# Editing a minibinder against a Bryobacterales cyclase

Target, a cyclase from Bryobacterales or possibly one domain of it: MIRFCYRSVIDAPVERVFAFHQQPDALERLLPVWPPVRVIRRTGGLEPGSLVELELRFGPMRLRWLARHTGYRKNEFFSDEQVRGPFRFWRHRHGFESLVDGRCVLVDEVEFSLPLGPLSDWLVGRAVKHMLRNMFAARHALTAAACGAAVCQESGPAAYARSTDDPAGVRGRRPLEESASGRR

Starting design, a 72-residue minibinder: QERERRILRILEIILRRFRETRDPDSLVDYVLFYLLMMGDEDSDDYSEEEIERLFEEFMREARRFRRRRRRR

Here is the predicted structure of the unmutated complex.
């Protein structure tokens, strides 16, 4: 099993960052240019039980990924899991934390395993983590832009905790703006 | 089991090619191809030669898109 976490500080309030994700076209706006992934079905919004189906096509090959939303709390989080797709399992939590200065910490927490379980995870797990880092970095930048904001310097896996080898989601994270230093 | 053997063969092809290139961007595309093959319903129908041909085509297209993204 692999755990991955990526967080960014976005110069916008939690309410605005969360509201962007509620927009009907938000998912399509967050899809990458490569690979060419399309949303082919949605049954609702972010509420638990809603389904989202994605498709990647290349030549005769076609990957379909069906996900279901599992948890929701306005301005705090929403979550989803794979119902059918290329992973053994996949669970994803989208977290939104308000900093004291009014900025938002956007958190993506993923827990997954590849086909063949521990063997696949060991062989290609580092590569998959690299792919996820690139993907979430791009998605957080697009989210910030959609909110009329930018991603701040404190972003990335290192902004959290010691590393992605933290096995448990410990109780909360320290606020990124704990030190009240003036601008340097 | 036959599906598991196919998965291991795809991994072997990917890992062999990864050792040859060592390019971080290529690594992402190897993973994408792996996921595509795992999710494709007809993946058990491809011969080894077909898998390698599809892989080469996939990598070529991926490099083409990356060139466009890095331009300027």
């Amino acid at each position: 099993m692999i755990r991955f976490c990526y967080r960014s500080v976005i110069d916008a309030p939690v309410e605005r960052v969360f509201a962007f994700h509620q927009q009907p076209d938000a998912l399509e706006r967050l899809l990458p240019v490569w690979p060419p992934v399309r949303v082919i079905r949605r049954t609702g919004g972010l509420e638990p039980g809603s389904l989202v189906e994605l498709e990647l096509r290349f030549g005769p090959m076609r990957l379909r990924w069906l996900a279901r939303h599992t948890g929701y709390r306005k301005n705090e989080f929403f979550s989803d899991e794979q119902v059918r797709g290329p992973f053994r399992f996949w669970r994803h939590r989208h977290g939104f934390e308000s900093l004291v200065d009014g900025r938002c910490v956007l958190v993506d927490e993923v827990e997954f395993s590849l086909p063949l379980g521990p063997l696949s995870d060991w062989l290609v797990g580092r590569a998959v983590k690299h792919m996820l880092r690139n993907m979430f970095a791009a998605r957080h930048a697009l989210t910030a832009a959609a909110c009329g904001a930018a991603v701040c310097q404190e972003s990335g896996p290192a902004a959290y905790a010691r590393s992605t080898d933290d096995p448990a989601g410990v109780r909360g994270r320290r606020p990124l703006e704990e030190s009240a230093s003036g601008r340097r | 089991q036959e599906r598991e053997r196919r998965i291991l063969r795809i991994l072997e092809i990917i890992l062999r090619r990864f050792r040859e290139t060592r390019d971080p961007d290529s690594l992402v595309d190897y993973v994408l191809f792996y996921l595509l093959m795992m999710g494709d319903e007809d993946s058990d129908d491809y011969s080894e030669e077909e898998i390698e041909r599809l892989f080469e085509e996939f990598m070529r297209e991926a490099r083409r898109f990356r060139r466009r993204r890095r331009r300027r």

The site was largely hydrophobic. It took in a target helix carrying Leu123, Ala127 and Met131, strands carrying Leu56, Phe58, Met61 and Leu63, and loops around Trp34, Pro86 and Pro115. The binder laid its second helix across this surface, with its first helix beside target Leu116 and Leu123 and its third beside target Trp34 and Phe58.

All structures and binding outcomes here were predicted, with no affinity measurements behind them.

## Mutant 1: L8R, V28A, V31A, F65H

The mutant scored above the starting design and became the best design so far. Both new alanines in helix 2 kept the valines' partners: target Met131 for position 28, and Ala127, Val128 and Met131 for position 31. Smaller side chains may have let the helices sit closer. Binder His65 stayed on target Trp34 but left Val33, and binder Arg8 lost the leucine's contact with target Leu116. No edit could be credited alone.

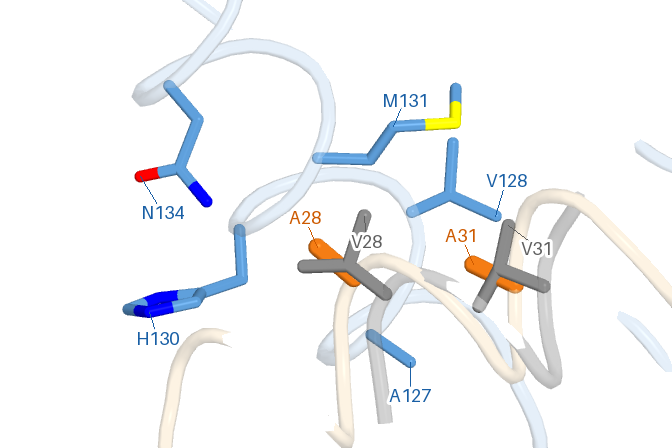
V31A and V28A near target Ala127, Val128, His130, Met131 and Asn134, with old side chains gray, new ones orange and target residues blue. Throughout, dashed lines are the polar contacts of just the one model drawn; some don't hold up in repeat predictions, and the text doesn't count them.

## Mutant 2: R19H, L32Q, M37V

The modelled interface improved, and these edits were carried forward. In helix 2, Gln32 lay against target Pro35, Leu56 and Met131 as leucine had, while Val37 only grazed target Met61. Binder His19 brushed target Leu123. New polar contacts may have helped: binder Asp25 hydrogen-bonded to target Asn134, and binder Asp42 formed a salt bridge with target Arg62, although binder Asp40 lost its bond to that arginine's backbone.

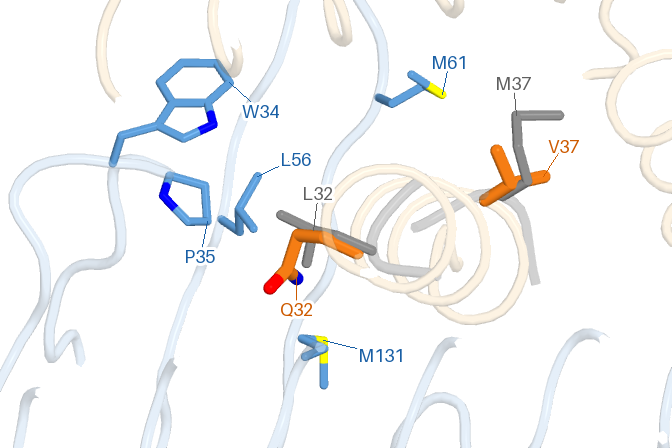
L32Q and M37V with target Trp34, Pro35, Leu56, Met61 and Met131.

## Mutant 3: L27A, Y34F, L36M

This mutant scored level with the best design so far and was set aside. In helix 2, Ala27 barely reached target Ala127 and His130, where leucine had rested, while Phe34 added target Leu116 to the tyrosine's contact with Val124. Binder Met36 traded target Arg62 and Leu63 for Arg57 and Phe58. Gains and losses may have cancelled.

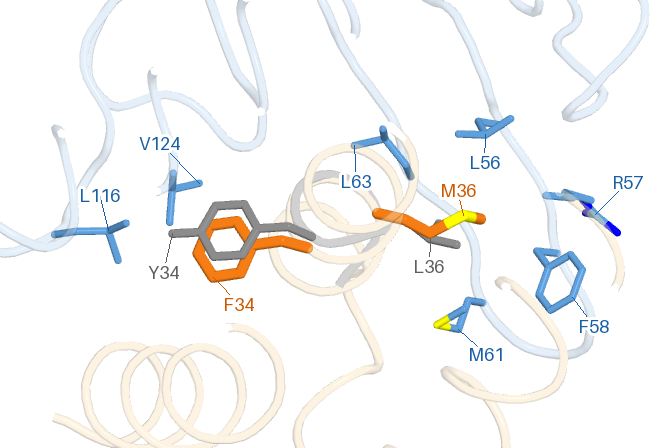
L36M and Y34F with target Leu56, Arg57, Phe58, Met61, Leu63, Leu116 and Val124.

## Mutant 4: A28N, G39I, A62F

The mutant underperformed badly in silico. It could not be placed reliably on the target, so only the old contacts offered clues. Binder Ala28 had faced target His130 and Met131, Gly39 had skimmed target Arg62 to Arg64 and Pro86, and Ala62 had met target Trp34. Each edit enlarged a small residue at the interface, which suggested crowding.

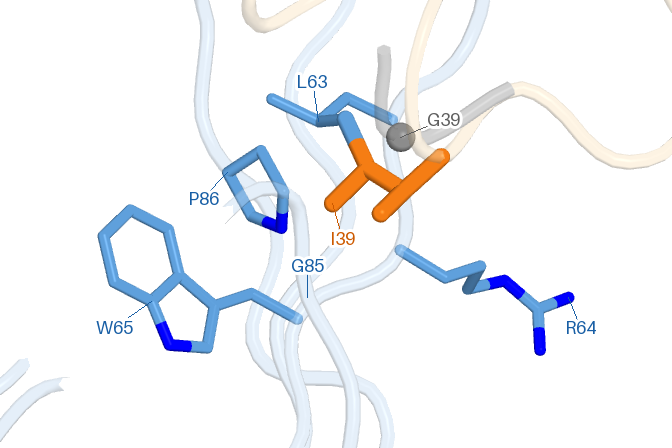
G39I with target Leu63, Arg64, Trp65, Gly85 and Pro86.

## Mutant 5: Y34F, L36F, M38L, A62N

The modelled interface held steady, and the edits were not kept. Binder Phe36 spread onto target Pro35, Arg57 and Phe58, Phe34 reached target Leu116, and Leu38 added target Pro86 to Pro115. In helix 3, Asn62 hydrogen-bonded to target Trp34. These additions were perhaps offset by binder Asp25 parting from target Asn134 and binder Phe58 from target Trp34.

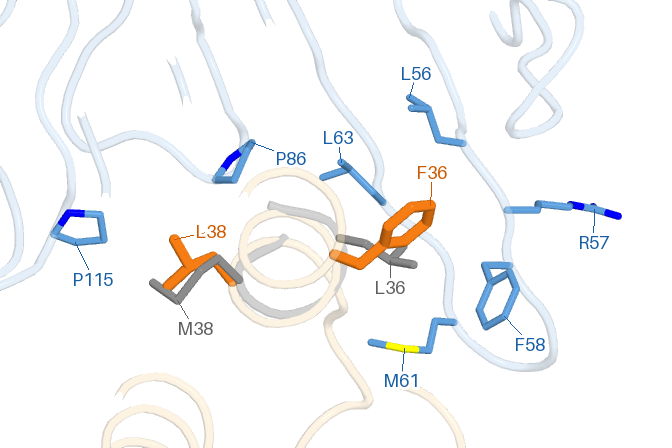
L36F and M38L with target Leu56, Arg57, Phe58, Met61, Leu63, Pro86 and Pro115.

## Mutant 6: Y34F, M38A

The pair scored about the same as the best design so far, which stayed in place. Binder Phe34 again picked up target Leu116, but Ala38, late in helix 2, no longer reached target Pro115. At target Arg62, a backbone hydrogen bond from binder Asp40 replaced the salt bridge from binder Asp42. The methionine seemed dispensable in this combination.

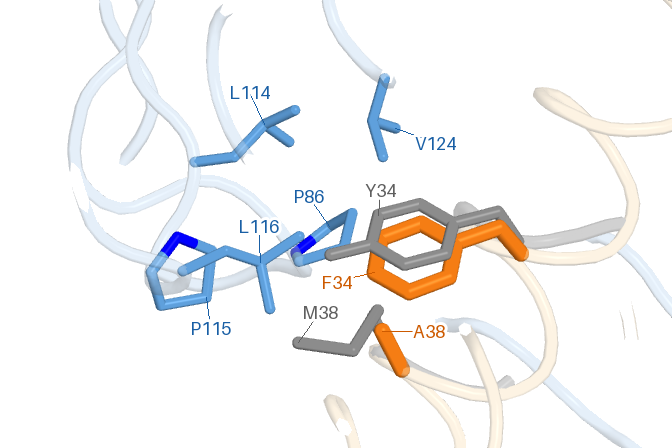
Y34F and M38A with target Pro86, Leu114, Pro115, Leu116 and Val124.

## Mutant 7: P24H, A28F, L36F

The modelled interface deteriorated sharply. Binder His24 lost the proline's contact with target His130, and Phe36 gained target Arg57 and Phe58 while leaving Arg62. Binder Phe28 still met target His130 and Met131, but its neighbours Asp25, Leu27 and Ala31 lost target Asn134, His130 and Val128, respectively. Since mutant 5 had tolerated L36F, a ring at position 28 prying the helices apart was a plausible cause, though P24H could have contributed.

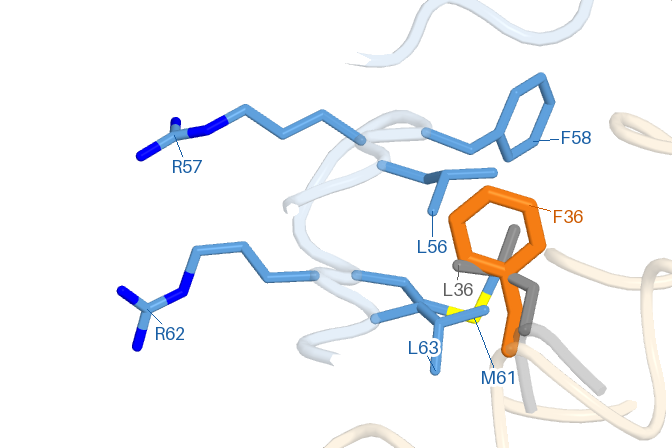
L36F with target Leu56, Arg57, Phe58, Met61, Arg62 and Leu63.

## Mutant 8: Y34F, R69A

In silico performance was essentially unchanged, and neither edit was retained. Position 69 in helix 3 had no lasting target contact as arginine or alanine, making this the clearest look at Y34F. Removing the hydroxyl let the binder's ring meet target Leu116 as well as Val124, with no evident benefit.

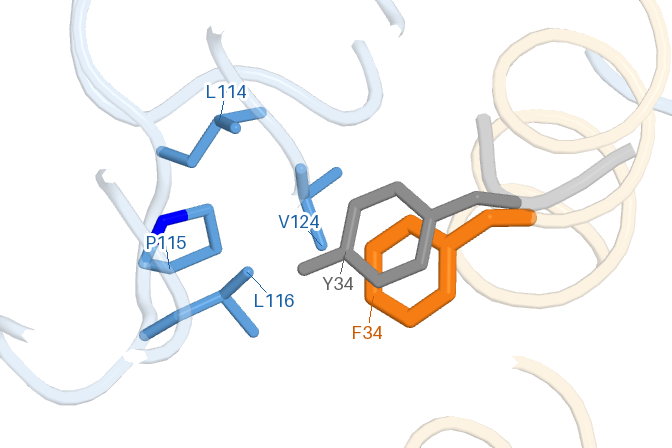
Y34F with target Leu114, Pro115, Leu116 and Val124.

## Mutant 9: I10K, L15A, D29S

This mutant outperformed the best design so far in silico and replaced it. Binder positions 10 and 29 made no stable target contact before or after, and Ala15 in helix 1 gave up the leucine's contact with target Leu123. Binder Asp40 regained its bond to the target Arg62 backbone, while binder Gln32 left target Leu56. The contacts did not readily explain the gain.

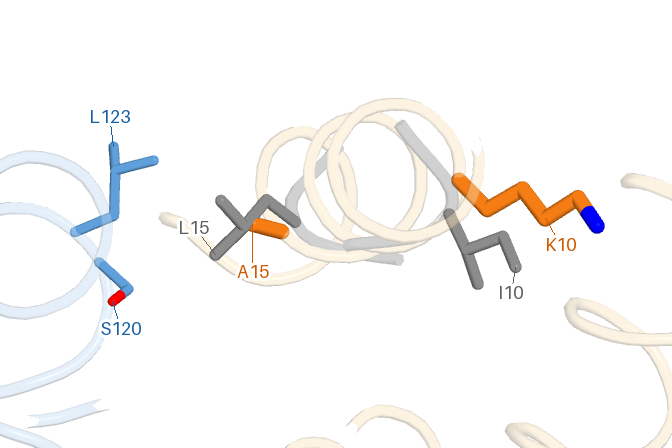
L15A and I10K with target Ser120 and Leu123.

## Mutant 10: D25S, A28V, L35V

The mutant neither outperformed nor underperformed in silico, and was dropped. In helix 2, Ser25 lost the hydrogen bond to target Asn134, but Val28 reached that residue while keeping His130 and Met131. The shorter binder Val35 held target Pro86 and Met131 and let go of Phe87. Position 28 apparently had room for a small branched side chain.

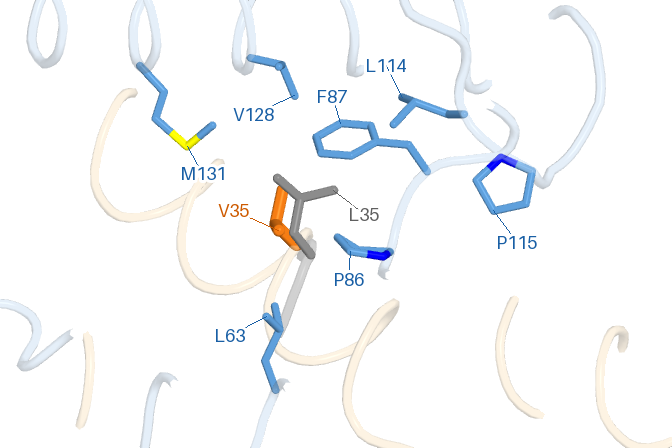
L35V with target Leu63, Pro86, Phe87, Leu114, Pro115, Val128 and Met131.

## Mutant 11: E4Q, L54F, H65L

These edits scored below the best design so far. In helix 3, Phe54 kept target Pro60 and Met61 and Leu65 kept target Trp34, so neither the added bulk nor the added hydrophobicity found a new partner. Binder position 4 stayed clear of the target. Binder Asp25 lost its bond to target Asn134, but mutants 5 and 10 had absorbed that loss, leaving the cause uncertain.

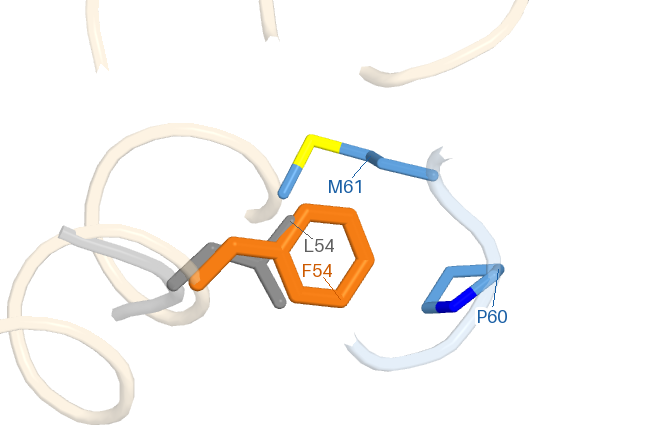
L54F with target Pro60 and Met61.

## Mutant 12: L27Y, V37H

The modelled interface deteriorated. Binder Tyr27 kept the leucine's partners, target Ala127 and His130, and His37 met target Met61 more fully than valine had. However, binder Pro24 and Ala28 came off target His130, and binder Asp25 off target Asn134. The bulkier tyrosine may have lifted the start of helix 2.

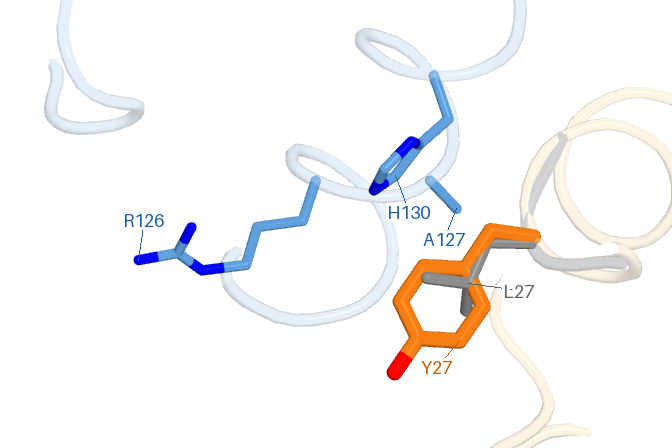
L27Y with target Arg126, Ala127 and His130.

## Mutant 13: F18V, Y34F

The pair scored above the best design so far and was carried forward. In helix 1, Phe18 had made no lasting target contact, whereas Val18 rested on target Ala127 and formed a backbone hydrogen bond with target Arg126. Binder Phe34 added target Leu114 to Pro115 and Val124. Binder Ile7 also gained target Leu116, and binder Leu11 gained target Leu119 and Ser120.

Y34F had featured in several neutral mutants, so F18V, alone or with it, probably let helix 1 settle against the target.

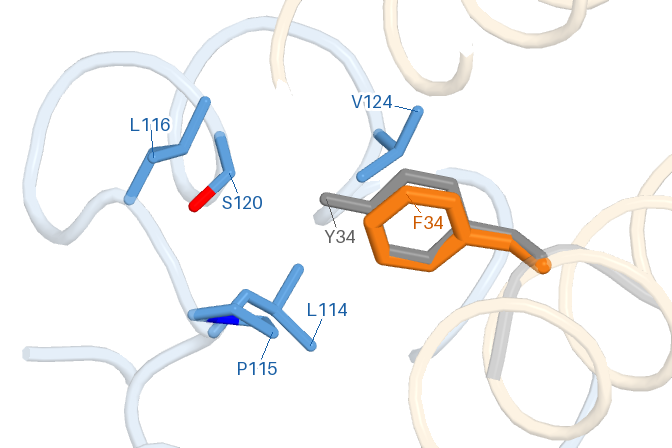
Y34F with target Leu114, Pro115, Leu116, Ser120 and Val124.

## Mutant 14: E12L, L36M, M38A

The mutant underperformed in silico. In helix 1, Leu12 met target Leu116 and Leu119, where glutamate had made no firm contact, but binder Ile7 and Leu11 lost those same partners. The new leucine may have shifted the helix. In helix 2, Met36 lost target Arg62, and Ala38 moved from target Pro115 to Pro86.

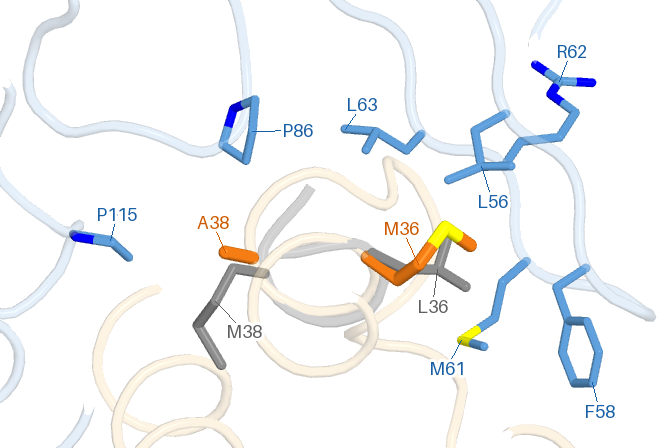
L36M and M38A with target Leu56, Phe58, Met61, Arg62, Leu63, Pro86 and Pro115.

## Mutant 15: A28Y, G39Y, F58L, H65F

This mutant scored far below the best design so far and yielded no dependable bound structure. Tyrosines replaced binder Ala28, which had faced target His130 and Met131, and Gly39, which had lain near target Leu63 and Pro86. The helix 3 edits altered both binder Phe58 and His65, partners of target Trp34. As in mutant 4, crowding at positions 28 and 39 seemed likely, though neither was tested alone.

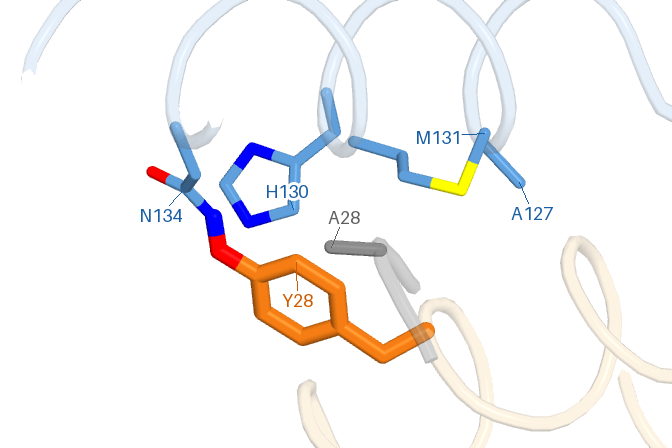
A28Y with target Ala127, His130, Met131 and Asn134.

## Mutant 16: Q32L, F34Y, L36F, M38A

With these helix 2 edits, the modelled interface deteriorated. Binder Leu32 matched the glutamine's contacts, Tyr34 lost target Leu114, Phe36 added target Pro35 and Arg57, and Ala38 exchanged target Pro115 for Pro86. Binder Ile7 lost target Leu116, and binder Leu11 lost target Leu119 and Ser120. Broader contact on the strands seemingly could not make up for a looser helix 1.

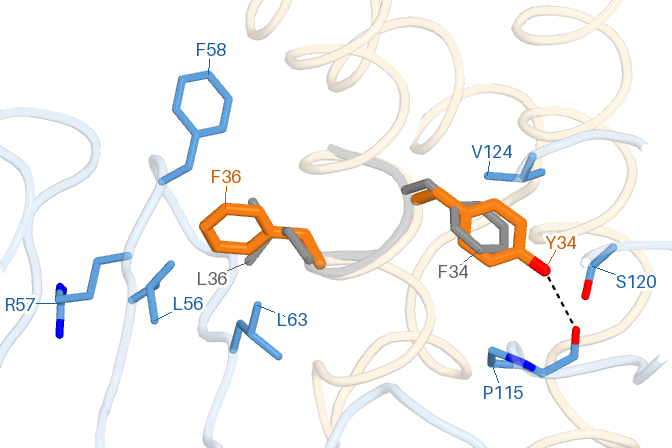
L36F and F34Y with target Leu56, Arg57, Phe58, Leu63, Pro115, Ser120 and Val124.

## Mutant 17: D25P, Y46F, E57D

The mutant scored below the best design so far. Binder Pro25 could not form the aspartate's bond to target Asn134, loop residue Phe46 kept target Pro60 but lost Met61, and Asp57 stayed on target Phe58. In helix 1, Leu11, Ala15 and Val18 lost links to target Leu119, Leu123 and Arg126, respectively. Serine had been tolerated at position 25, so proline's rigidity may have mattered more than the missing bond.

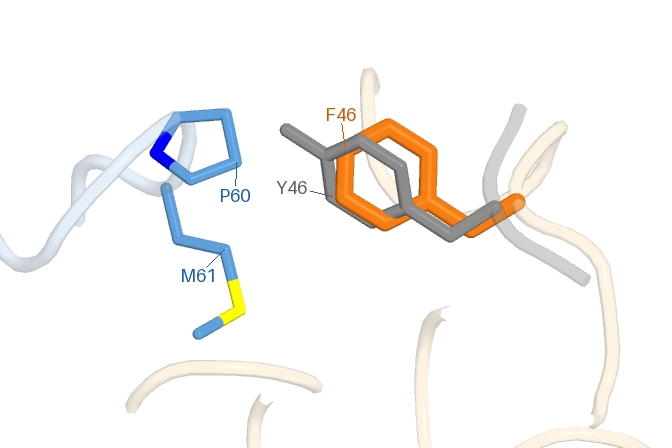
Y46F with target Pro60 and Met61.

## Mutant 18: L36M, R63E

The pair underperformed in silico. Binder Met36 gained target Arg57 but left Arg62 and Leu63, and binder Leu11 came away from target Leu119, Ser120 and Leu123. Branched leucine may have seated helix 2 better than flexible methionine, although L36M had been tolerated in mutant 3. Binder position 63 had no lasting target contact, but an indirect effect of its charge reversal remained possible.

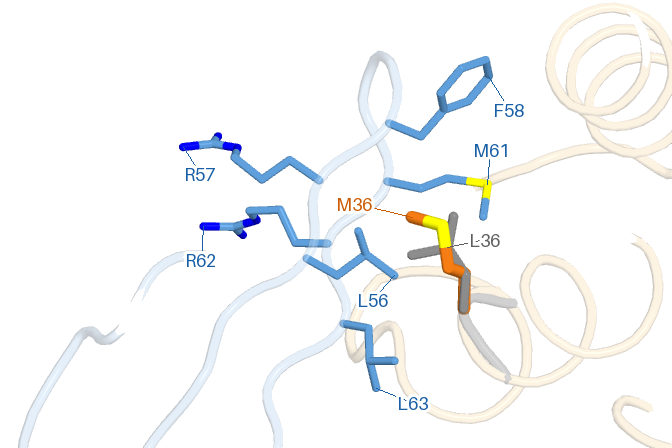
L36M with target Leu56, Arg57, Phe58, Met61, Arg62 and Leu63.

## The final design

Mutant 13 was the best overall, combining its edits with those of mutants 1, 2 and 9. It scored far above the starting design, with a confidently predicted interface.

Final sequence: QERERRIRRKLEIIARRVHETRDPDSLASYAQFFLLVMGDEDSDDYSEEEIERLFEEFMREARRHRRRRRRR

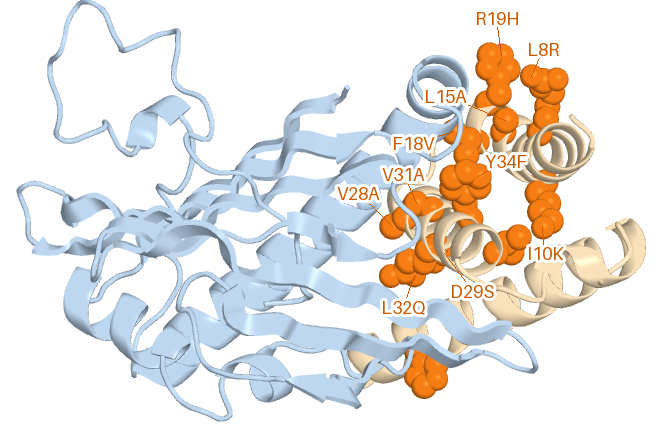
The whole final complex, with the target pale blue, the binder pale orange and side chains that differ from the start as orange spheres.

## What the predictions favored against this target

The predictions favored a close-fitting helix 2, with small side chains at binder positions 28 and 31 against target Ala127 to Met131, and glycine at 39. Hydrophobic residues carried the centre: binder Leu27 on target Ala127 and His130, Phe34 on target Leu114, Pro115 and Val124, Leu35 on target Pro86 and Phe87, and Leu36 on the target strands. Methionine or phenylalanine at 36 never appeared in an improved mutant.

In helix 1, the favored arrangement put binder Ile7 on target Leu116, Leu11 along target Leu119 to Val124, and a compact Val18 beside target Arg126 and Ala127. On the other flank, binder Tyr46 and Leu54 covered target Pro60 and Met61, while binder Phe58, Ala62 and His65 surrounded target Trp34. Hydrogen bonds from binder Asp25 to target Asn134 and binder Asp40 to the target Arg62 backbone were present, though neither appeared essential.

Because edits came in groups, the cautions remained inferences. The predictions argued against aromatic rings at binder position 28, bulk at 39, tyrosine at 27, proline at 25, and added contacts that came at the cost of helix 1's seating on the target.